# Replacements in a nanobody against a Bacteroidota DUF4440 protein

The target, a DUF4440 domain-containing protein from Bacteroidota: MKRTFLFLMLCGCSLVMRAQTADEKAVAAAVETLRKAMVDADKAGLEKITADALSYGHSSGKVENKAAFVEAIVTGKSDFKSIELADQTITISENLALVRHKLTGETNNDGQPGTVNLGVLLVWQKQKGQWKLIGRQAFKL

The starting nanobody: QLQLVESGGGLVQAGGSMRLSCAASRNIAGYEMGWHRQAPGKQRELVAKIDRGGTDYADSVKGRFTISRDNTKNTVYLQMNSLKVEDTAVYYCAALSRGYDTEYWGQGTQVTVSS

The two are predicted to dock like this:
């Protein structure tokens, strides 16, 4: 009786650890989906990976909603030719995920080549089983 | 398009002074402007920056280098005094856009400090 109870508790701990690992992998995949959609200027991909309530902040203090963010990418006002992510961390708290990373890349905003070098906080929310970007804030390093 | 052209580099003796200029093709009043440098075999590093809130310097150049700007000429300067051999590098002018956090770069000017 005590050994059977301990066995069930160990299985319960393993299930919890696997669920957290699965959520971390899903969020990492969502981050990669976002990165690729931004580089590719993929309108449908950007709309799918972002929440309707998205708040997208730039280090300058400029804040875009979902429609403005997608439009800026699709029209090339914000044009990432590459995005490299480094030092990424993921913290899961229930249906929320906090992601931090360093973002570097080449840009071509309105056809002018440039670069980015930013710290980033991403806030993800699990909506109907899918991780959606609901907040982003960039800051200068 | 914003274009940045550095000038004023060259050969200088250790202990000497040199002034770099960065001419911008457009109004720079809304940009954070900076000087970076890249020594052989090293990563590019920030040397000095200037915006509406003031100036900031790398520790290695504090007290020796001064960044300034003349918005009427769309020009940024780096006054370099008490130059050391370790200041040898290619110096790049940079402008940080306020809209989308993008930095724009000049092609660089060589500074060589000989002993």

Residues are numbered sequentially along each chain, not by an antibody scheme. All structures and outcomes here were predicted by computation, and none was measured.

The site consisted mostly of strands and loops. The binder's CDR3 lay between the target's His58 to Lys62 and Thr107 to Thr115 segments, while CDR1 reached the target's Lys140. The starting nanobody served as the first lead.

## Asp101 to Gly, Thr102 to Ile

In CDR3, Asp101 hydrogen-bonded to the target's Ser59 and Ser60 and touched its His58 and Leu118. Binder Thr102 bonded to target Asn109 and touched Thr107 and Gly114. Introducing glycine and isoleucine gave a large decline in predicted binding. No reliable pose emerged, possibly because both polar side chains were gone.

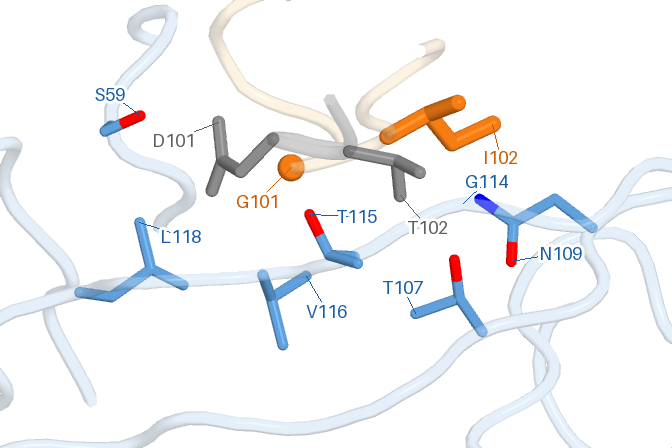
Asp101 to Gly and Thr102 to Ile overlaid on the earlier pose, with old side chains gray, new ones orange and target residues, including Ser59 and Asn109, blue. In every panel, a dashed line is a polar contact in that particular model; the text goes by what most predictions agree on, which may be fewer bonds.

## Arg52 to Asp, Arg98 to Ser

Arg52 in CDR2 had no lasting target contact, while Arg98 in CDR3 bonded through its backbone to target Ser60. With both arginines replaced, the binder was predicted to bind less tightly. The mutant could not be placed with confidence, and the old contacts offered no clear explanation.

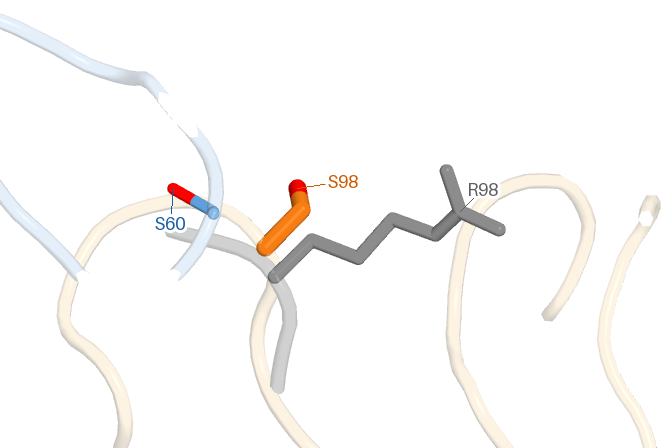
Arg98 to Ser beside target Ser60.

## Arg98 to Lys, Tyr100 to Lys

Near the backbone bond made by its Arg98, the binder's Tyr100 rested against target His58, Lys62, Ala72, Lys77 and Ser78. In this binder, the two lysines sharply reduced predicted binding. The pose was uncertain, but a positive charge probably made a poor substitute for a ring between target lysines.

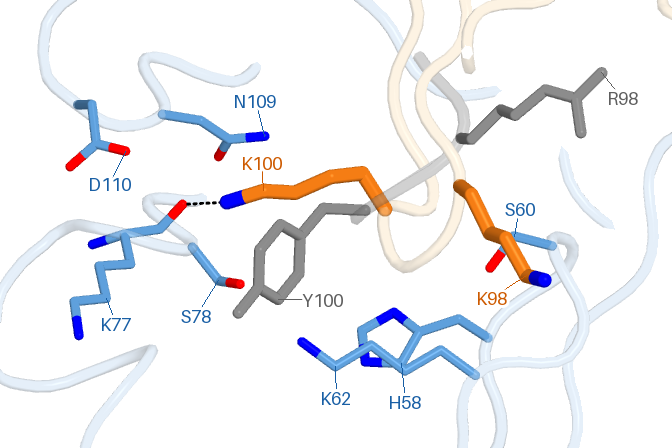
Arg98 to Lys and Tyr100 to Lys near target Ser60, Lys62 and Lys77.

## Glu32 to Trp, Tyr104 to Gln

Glu32 in CDR1 formed a salt bridge with target Lys140, and Tyr104 in CDR3 lay across target Gln112, Pro113 and Gly114. The model indicated that tryptophan and glutamine greatly weakened the interface. It found no convincing arrangement, perhaps for lack of the charge pair, the flat ring or both.

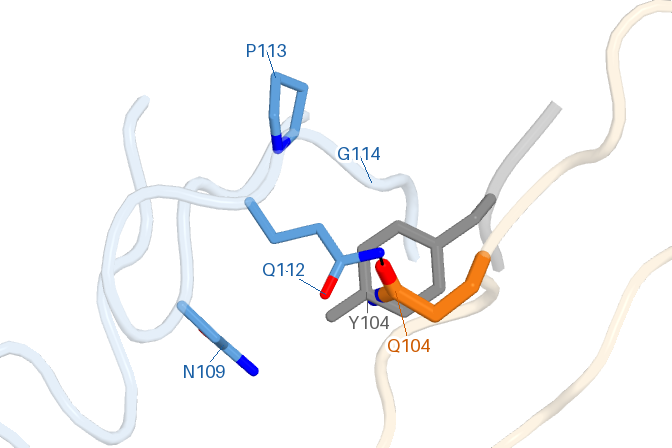
Tyr104 to Gln beside target Gln112, Pro113 and Gly114.

## Tyr100 to Arg, Glu103 to Tyr

Binder Tyr100 touched target Lys62 and Lys77, while binder Glu103 paired backbone to backbone with target Thr115. Introducing arginine and tyrosine brought a decline in predicted binding. The new contacts were unresolved, although repulsion between the arginine and the target's lysines was plausible.

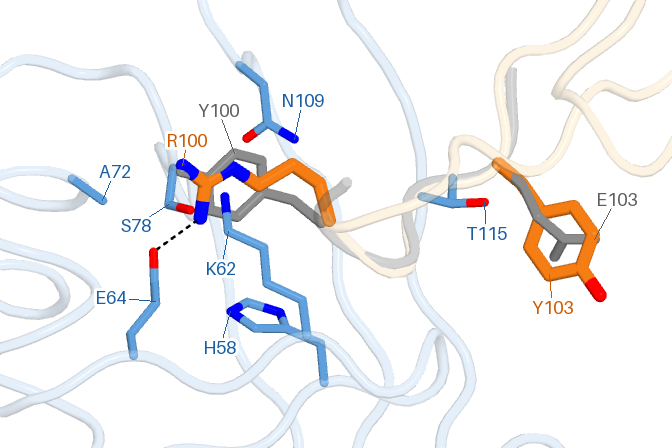
Tyr100 to Arg and Glu103 to Tyr near target Lys62, Glu64 and Thr115.

## Glu32 to Tyr, Tyr104 to Asp

Binder Glu32 paired with target Lys140, and binder Tyr104 covered target Pro113 and its neighbours. With tyrosine and aspartate in their places, the binder was expected to bind far less tightly. No dependable pose was found. Tyrosine cannot form the salt bridge, and aspartate offers little packing surface, so either could have contributed.

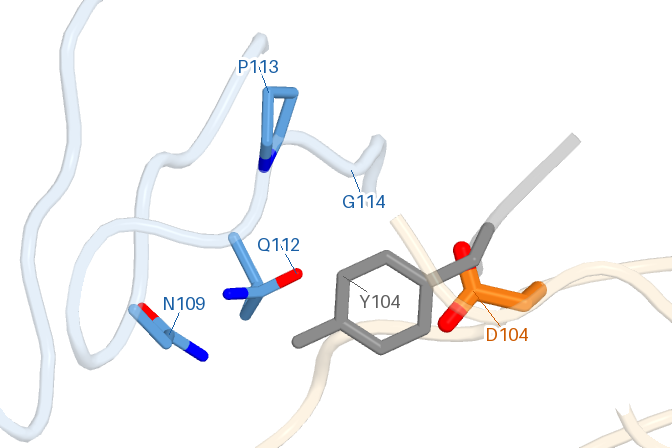
Tyr104 to Asp beside target Gln112, Pro113 and Gly114.

## Tyr100 to Asp, Thr102 to Leu

Binder Tyr100 sat among target Lys62, Lys77 and Ser78, and binder Thr102 bonded to target Asn109. Here, aspartate and leucine greatly reduced modelled binding. The mutant had no settled placement. Any attraction to the lysines apparently failed to compensate for removing the ring and the threonine hydroxyl.

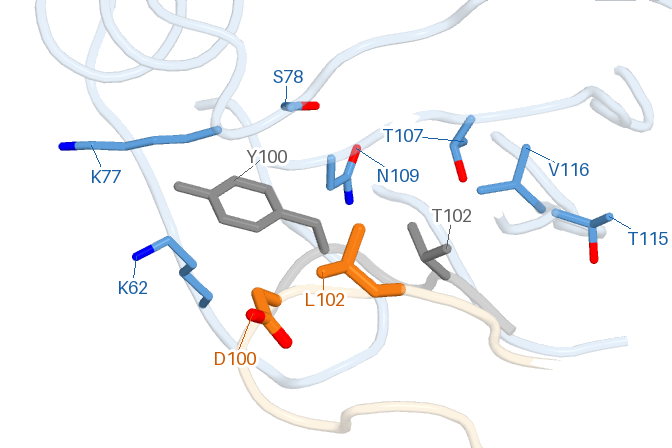
Tyr100 to Asp and Thr102 to Leu overlaid on the earlier pose, near target Lys62, Lys77 and Asn109.

## Arg98 to Gly, Glu103 to Tyr

Both CDR3 residues bonded through their backbones, Arg98 to target Ser60 and Glu103 to target Thr115. The model indicated that glycine and tyrosine strengthened the interface, and this mutant became the current lead. Both backbone bonds survived, and binder Tyr100 gained a hydrogen bond to target Glu64. Glycine's flexibility may have let the loop settle, but the two replacements could not be credited separately.

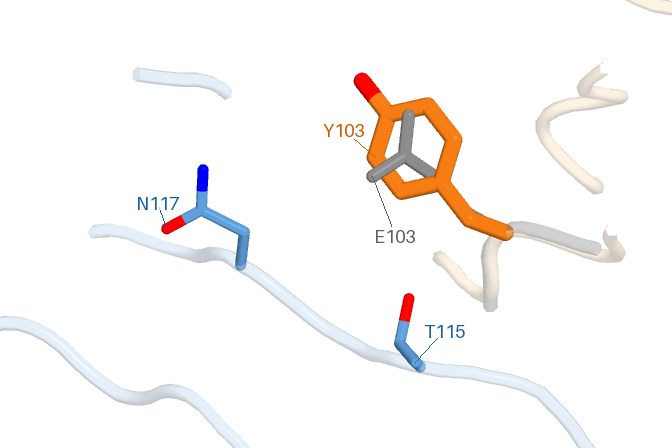
Glu103 to Tyr beside target Thr115 and Asn117.

## Gly99 to Ile, Asp101 to Ser

Binder Gly99 only grazed target His58, Ser60 and Lys62, whereas binder Asp101 bonded to target Ser59 and Ser60. Introducing isoleucine and serine lowered predicted binding relative to the current lead.

The isoleucine's backbone bonded to target Ser60, but the serine kept only a bond to target Ser59. Binder Tyr100 also lost touch with target Lys62, Glu64 and Ala72. Serine was probably unable to reproduce the longer, charged aspartate's network.

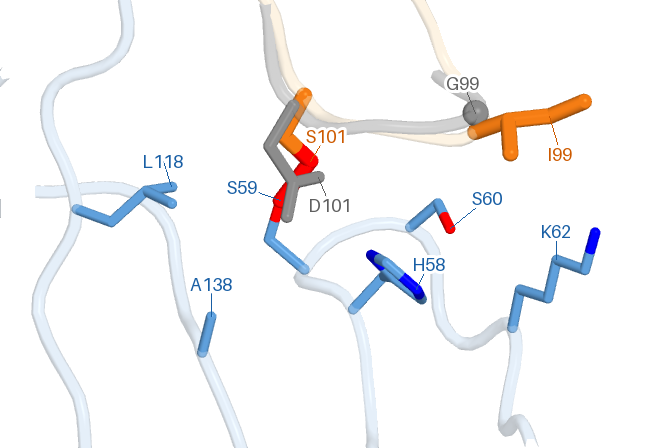
Gly99 to Ile and Asp101 to Ser near target His58, Ser59 and Ser60.

## Thr55 to Ala, Tyr100 to Arg

Thr55 in CDR2 made no consistent contact, while binder Tyr100 bonded to target Glu64 and touched His58, Lys62, Ala72 and Ser78. With alanine and arginine, the binder was predicted to bind less tightly. The alanine remained uninvolved. The arginine formed a salt bridge with target Glu64 and bonded to Ser78, but came close to Lys62. Repulsion and lost ring packing probably outweighed those gains.

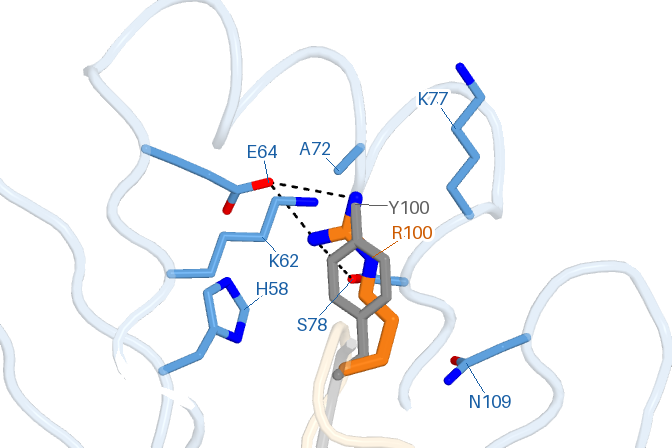
Tyr100 to Arg among target Lys62, Glu64 and Ser78.

## Gly30 to Ile, Tyr100 to Arg

Gly30 in CDR1 had no regular target partner, and binder Tyr100 lay against target Lys62 while bonding to Glu64. In this binder, isoleucine and arginine reduced computed binding. The isoleucine found no partner either, and the arginine repeated its previous contacts. The recurring decline pointed toward the shared arginine.

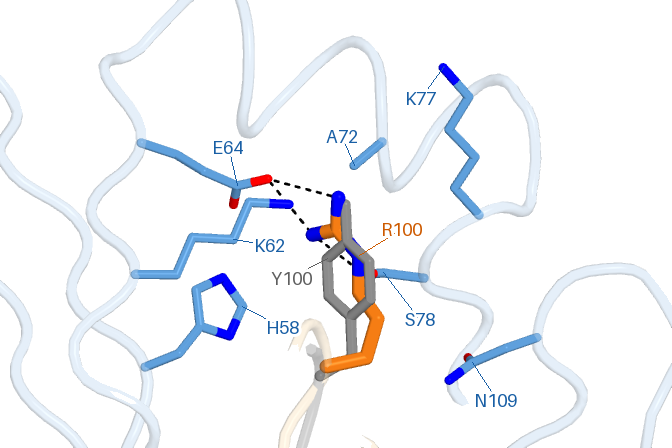
Tyr100 to Arg near target His58, Lys62 and Glu64.

## Gly99 to Met, Tyr100 to Phe

Binder Gly99 skimmed target His58, Ser60 and Lys62, next to binder Tyr100 and its bond to target Glu64. According to the model, methionine and phenylalanine greatly weakened the interface.

The methionine made only glancing contact, and the phenylalanine traded the tyrosine's partners for target Lys77. Binder Asp101 gained a bond to target His58 but lost its bond to the Ser60 backbone. The tyrosine hydroxyl may have helped position the ring, though methionine could also have disturbed the loop.

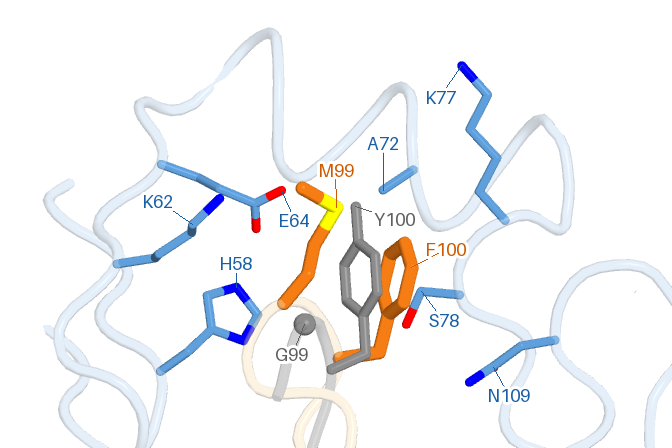
Gly99 to Met and Tyr100 to Phe near target Lys62, Glu64 and Lys77.

## Gly98 to Asp, Tyr104 to Thr

The backbone of binder Gly98 bonded to target Ser60, and binder Tyr104 covered target Gln112 through Gly114. Introducing aspartate and threonine produced a steep decline in predicted binding. No trustworthy pose remained. Threonine may have been too small to cover that surface, or aspartate may have constrained the loop.

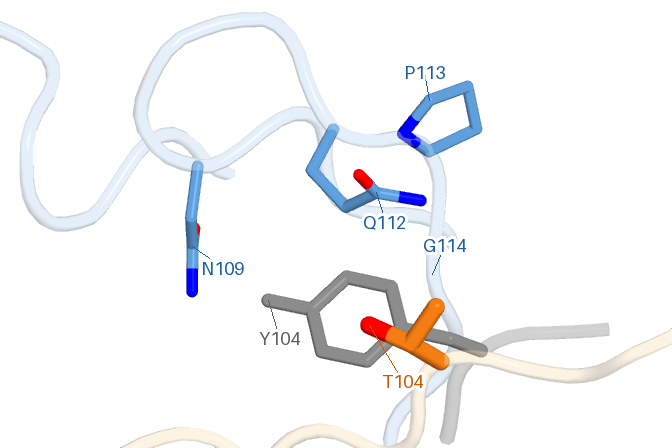
Tyr104 to Thr beside target Gln112, Pro113 and Gly114.

## Gly98 to Ser, Asp101 to Val

Binder Gly98 and Asp101 both bonded to target Ser60, and the aspartate also engaged target Ser59. With serine and valine, the binder was expected to bind much less tightly. Its placement was uncertain, plausibly because valine's side chain cannot accept hydrogen bonds.

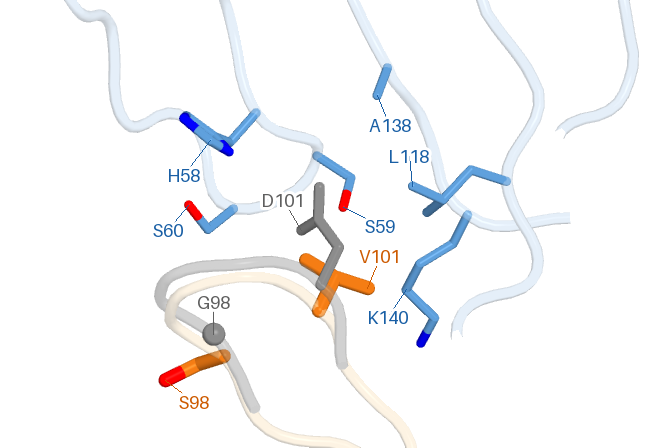
Gly98 to Ser and Asp101 to Val near target Ser59, Ser60 and Leu118.

## Ser97 to Asp, Gly99 to Asn

In CDR3, Ser97 had no persistent contact, and Gly99 only brushed target His58, Ser60 and Lys62. In this binder, aspartate and asparagine boosted predicted binding, and the mutant became the current lead, retaining Gly98 and Tyr103.

The asparagine bonded to target Ser60, touched Lys62 and reached His58 through its own backbone. Binder Gly98 added backbone bonds to target Ser59 and Ser60. Binder Tyr100 gained a bond to target Lys62, giving up its Glu64 bond and its packing against His58 and Lys62. The richer polar network probably helped, although an indirect effect of the aspartate, still without a partner, remained possible.

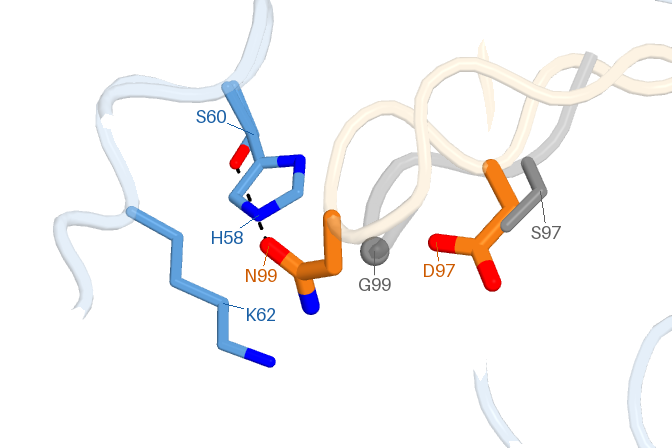
Ser97 to Asp and Gly99 to Asn with target His58, Ser60 and Lys62.

## Thr102 to Asn, Tyr103 to Leu

Binder Thr102 bonded to target Asn109 and touched Gly114, while binder Tyr103 paired with the backbone of target Thr115. The model indicated that asparagine and leucine greatly weakened the interface relative to the current lead.

The backbone pairing persisted, but the asparagine touched only target Thr107, and binder Tyr104 lost contact with target Gly114. Polarity alone seemed insufficient at position 102, where threonine's shape may have mattered.

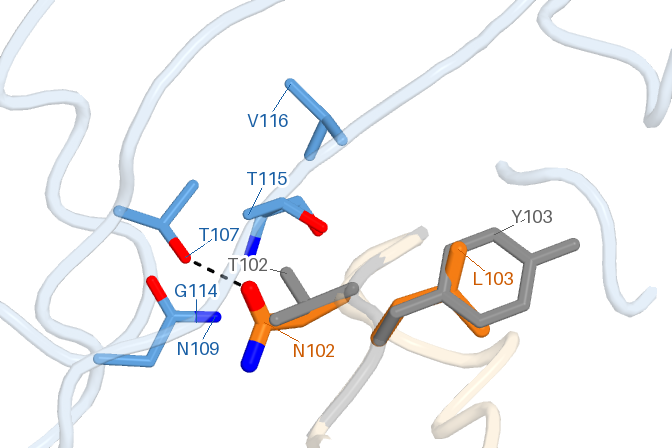
Thr102 to Asn and Tyr103 to Leu near target Thr107, Asn109 and Thr115.

## Gly98 to Asn, Asn99 to Met

Binder Gly98 and Asn99 together bonded along target His58, Ser59 and Ser60. With asparagine and methionine, the binder was predicted to bind less tightly.

The new asparagine engaged only target Ser60, and the methionine merely rested against Lys62. Binder Tyr100 lost its bond to that lysine. Binder Asp101 gained packing against target Ser59 but lost a bond to His58 and a salt bridge to Arg136. The thinner polar network was the likely cause.

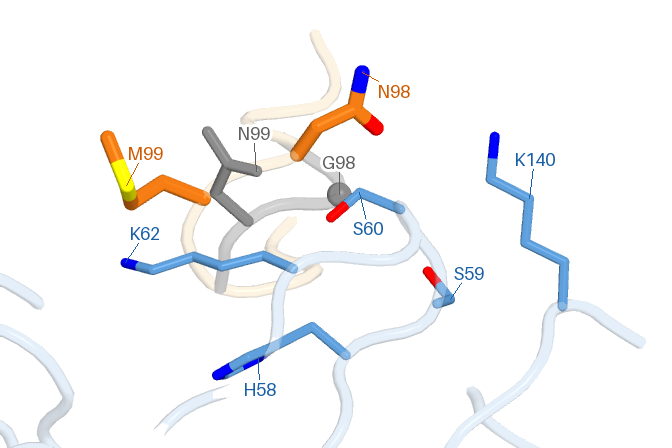
Gly98 to Asn and Asn99 to Met near target Ser59, Ser60 and Lys62.

## Asn99 to Leu, Asp101 to Ile

Binder Asn99 bonded to target His58 and Ser60, while binder Asp101 engaged target His58, Ser59, Leu118 and Arg136. Here, leucine and isoleucine sharply reduced computed binding. No credible pose emerged, probably because these hydrocarbon side chains could not satisfy the target's polar groups.

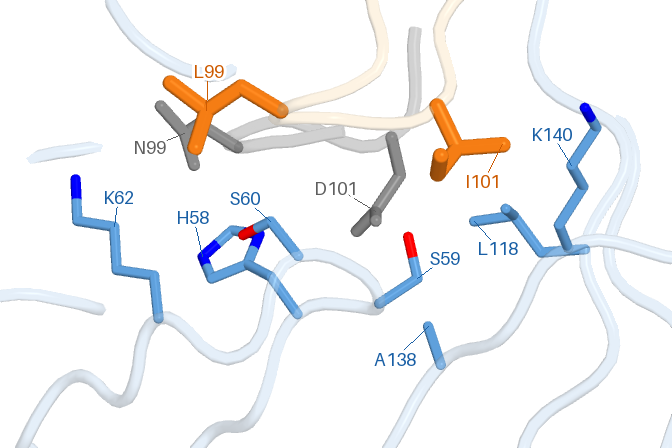
Asn99 to Leu and Asp101 to Ile near target His58, Ser59 and Ser60.

## The final design and the target's preferences

The best design carried Ser97 to Asp, Arg98 to Gly, Gly99 to Asn and Glu103 to Tyr. It was predicted to bind far better than the starting nanobody, with moderate confidence in its modelled interface.

Its sequence: QLQLVESGGGLVQAGGSMRLSCAASRNIAGYEMGWHRQAPGKQRELVAKIDRGGTDYADSVKGRFTISRDNTKNTVYLQMNSLKVEDTAVYYCAALDGNYDTYYWGQGTQVTVSS

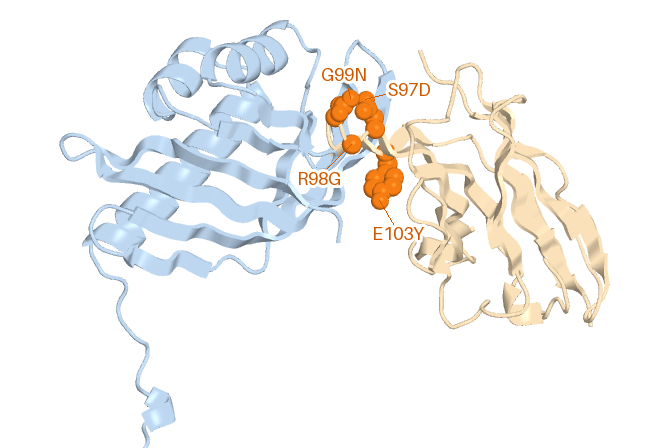
The final complex, with the target pale blue, the binder pale orange and side chains that differ from the start as orange spheres.

The predictions favored a polar CDR3 fitted to target His58 through Lys62. On the binder, that meant glycine at 98 for backbone bonding, asparagine at 99, tyrosine's ring and hydroxyl at 100, and aspartate at 101 for hydrogen bonds and charge pairing with target Arg136.

Along target Asn109 through Thr115, they favored a small hydroxyl-bearing threonine at binder position 102, backbone pairing from Tyr103 and a broad aromatic ring at 104. The binder's Glu32 supplied a salt bridge to target Lys140, while its Gln1, Leu2, Leu96 and Trp105 made supporting contacts and were never varied.

Because every mutant carried two replacements, preferences at single positions remained inferences. The predictions disfavored mutants with hydrophobic side chains at 99 or 101, a charge at 100, or the loss of the binder's Glu32, Asp101, Thr102 or Tyr104.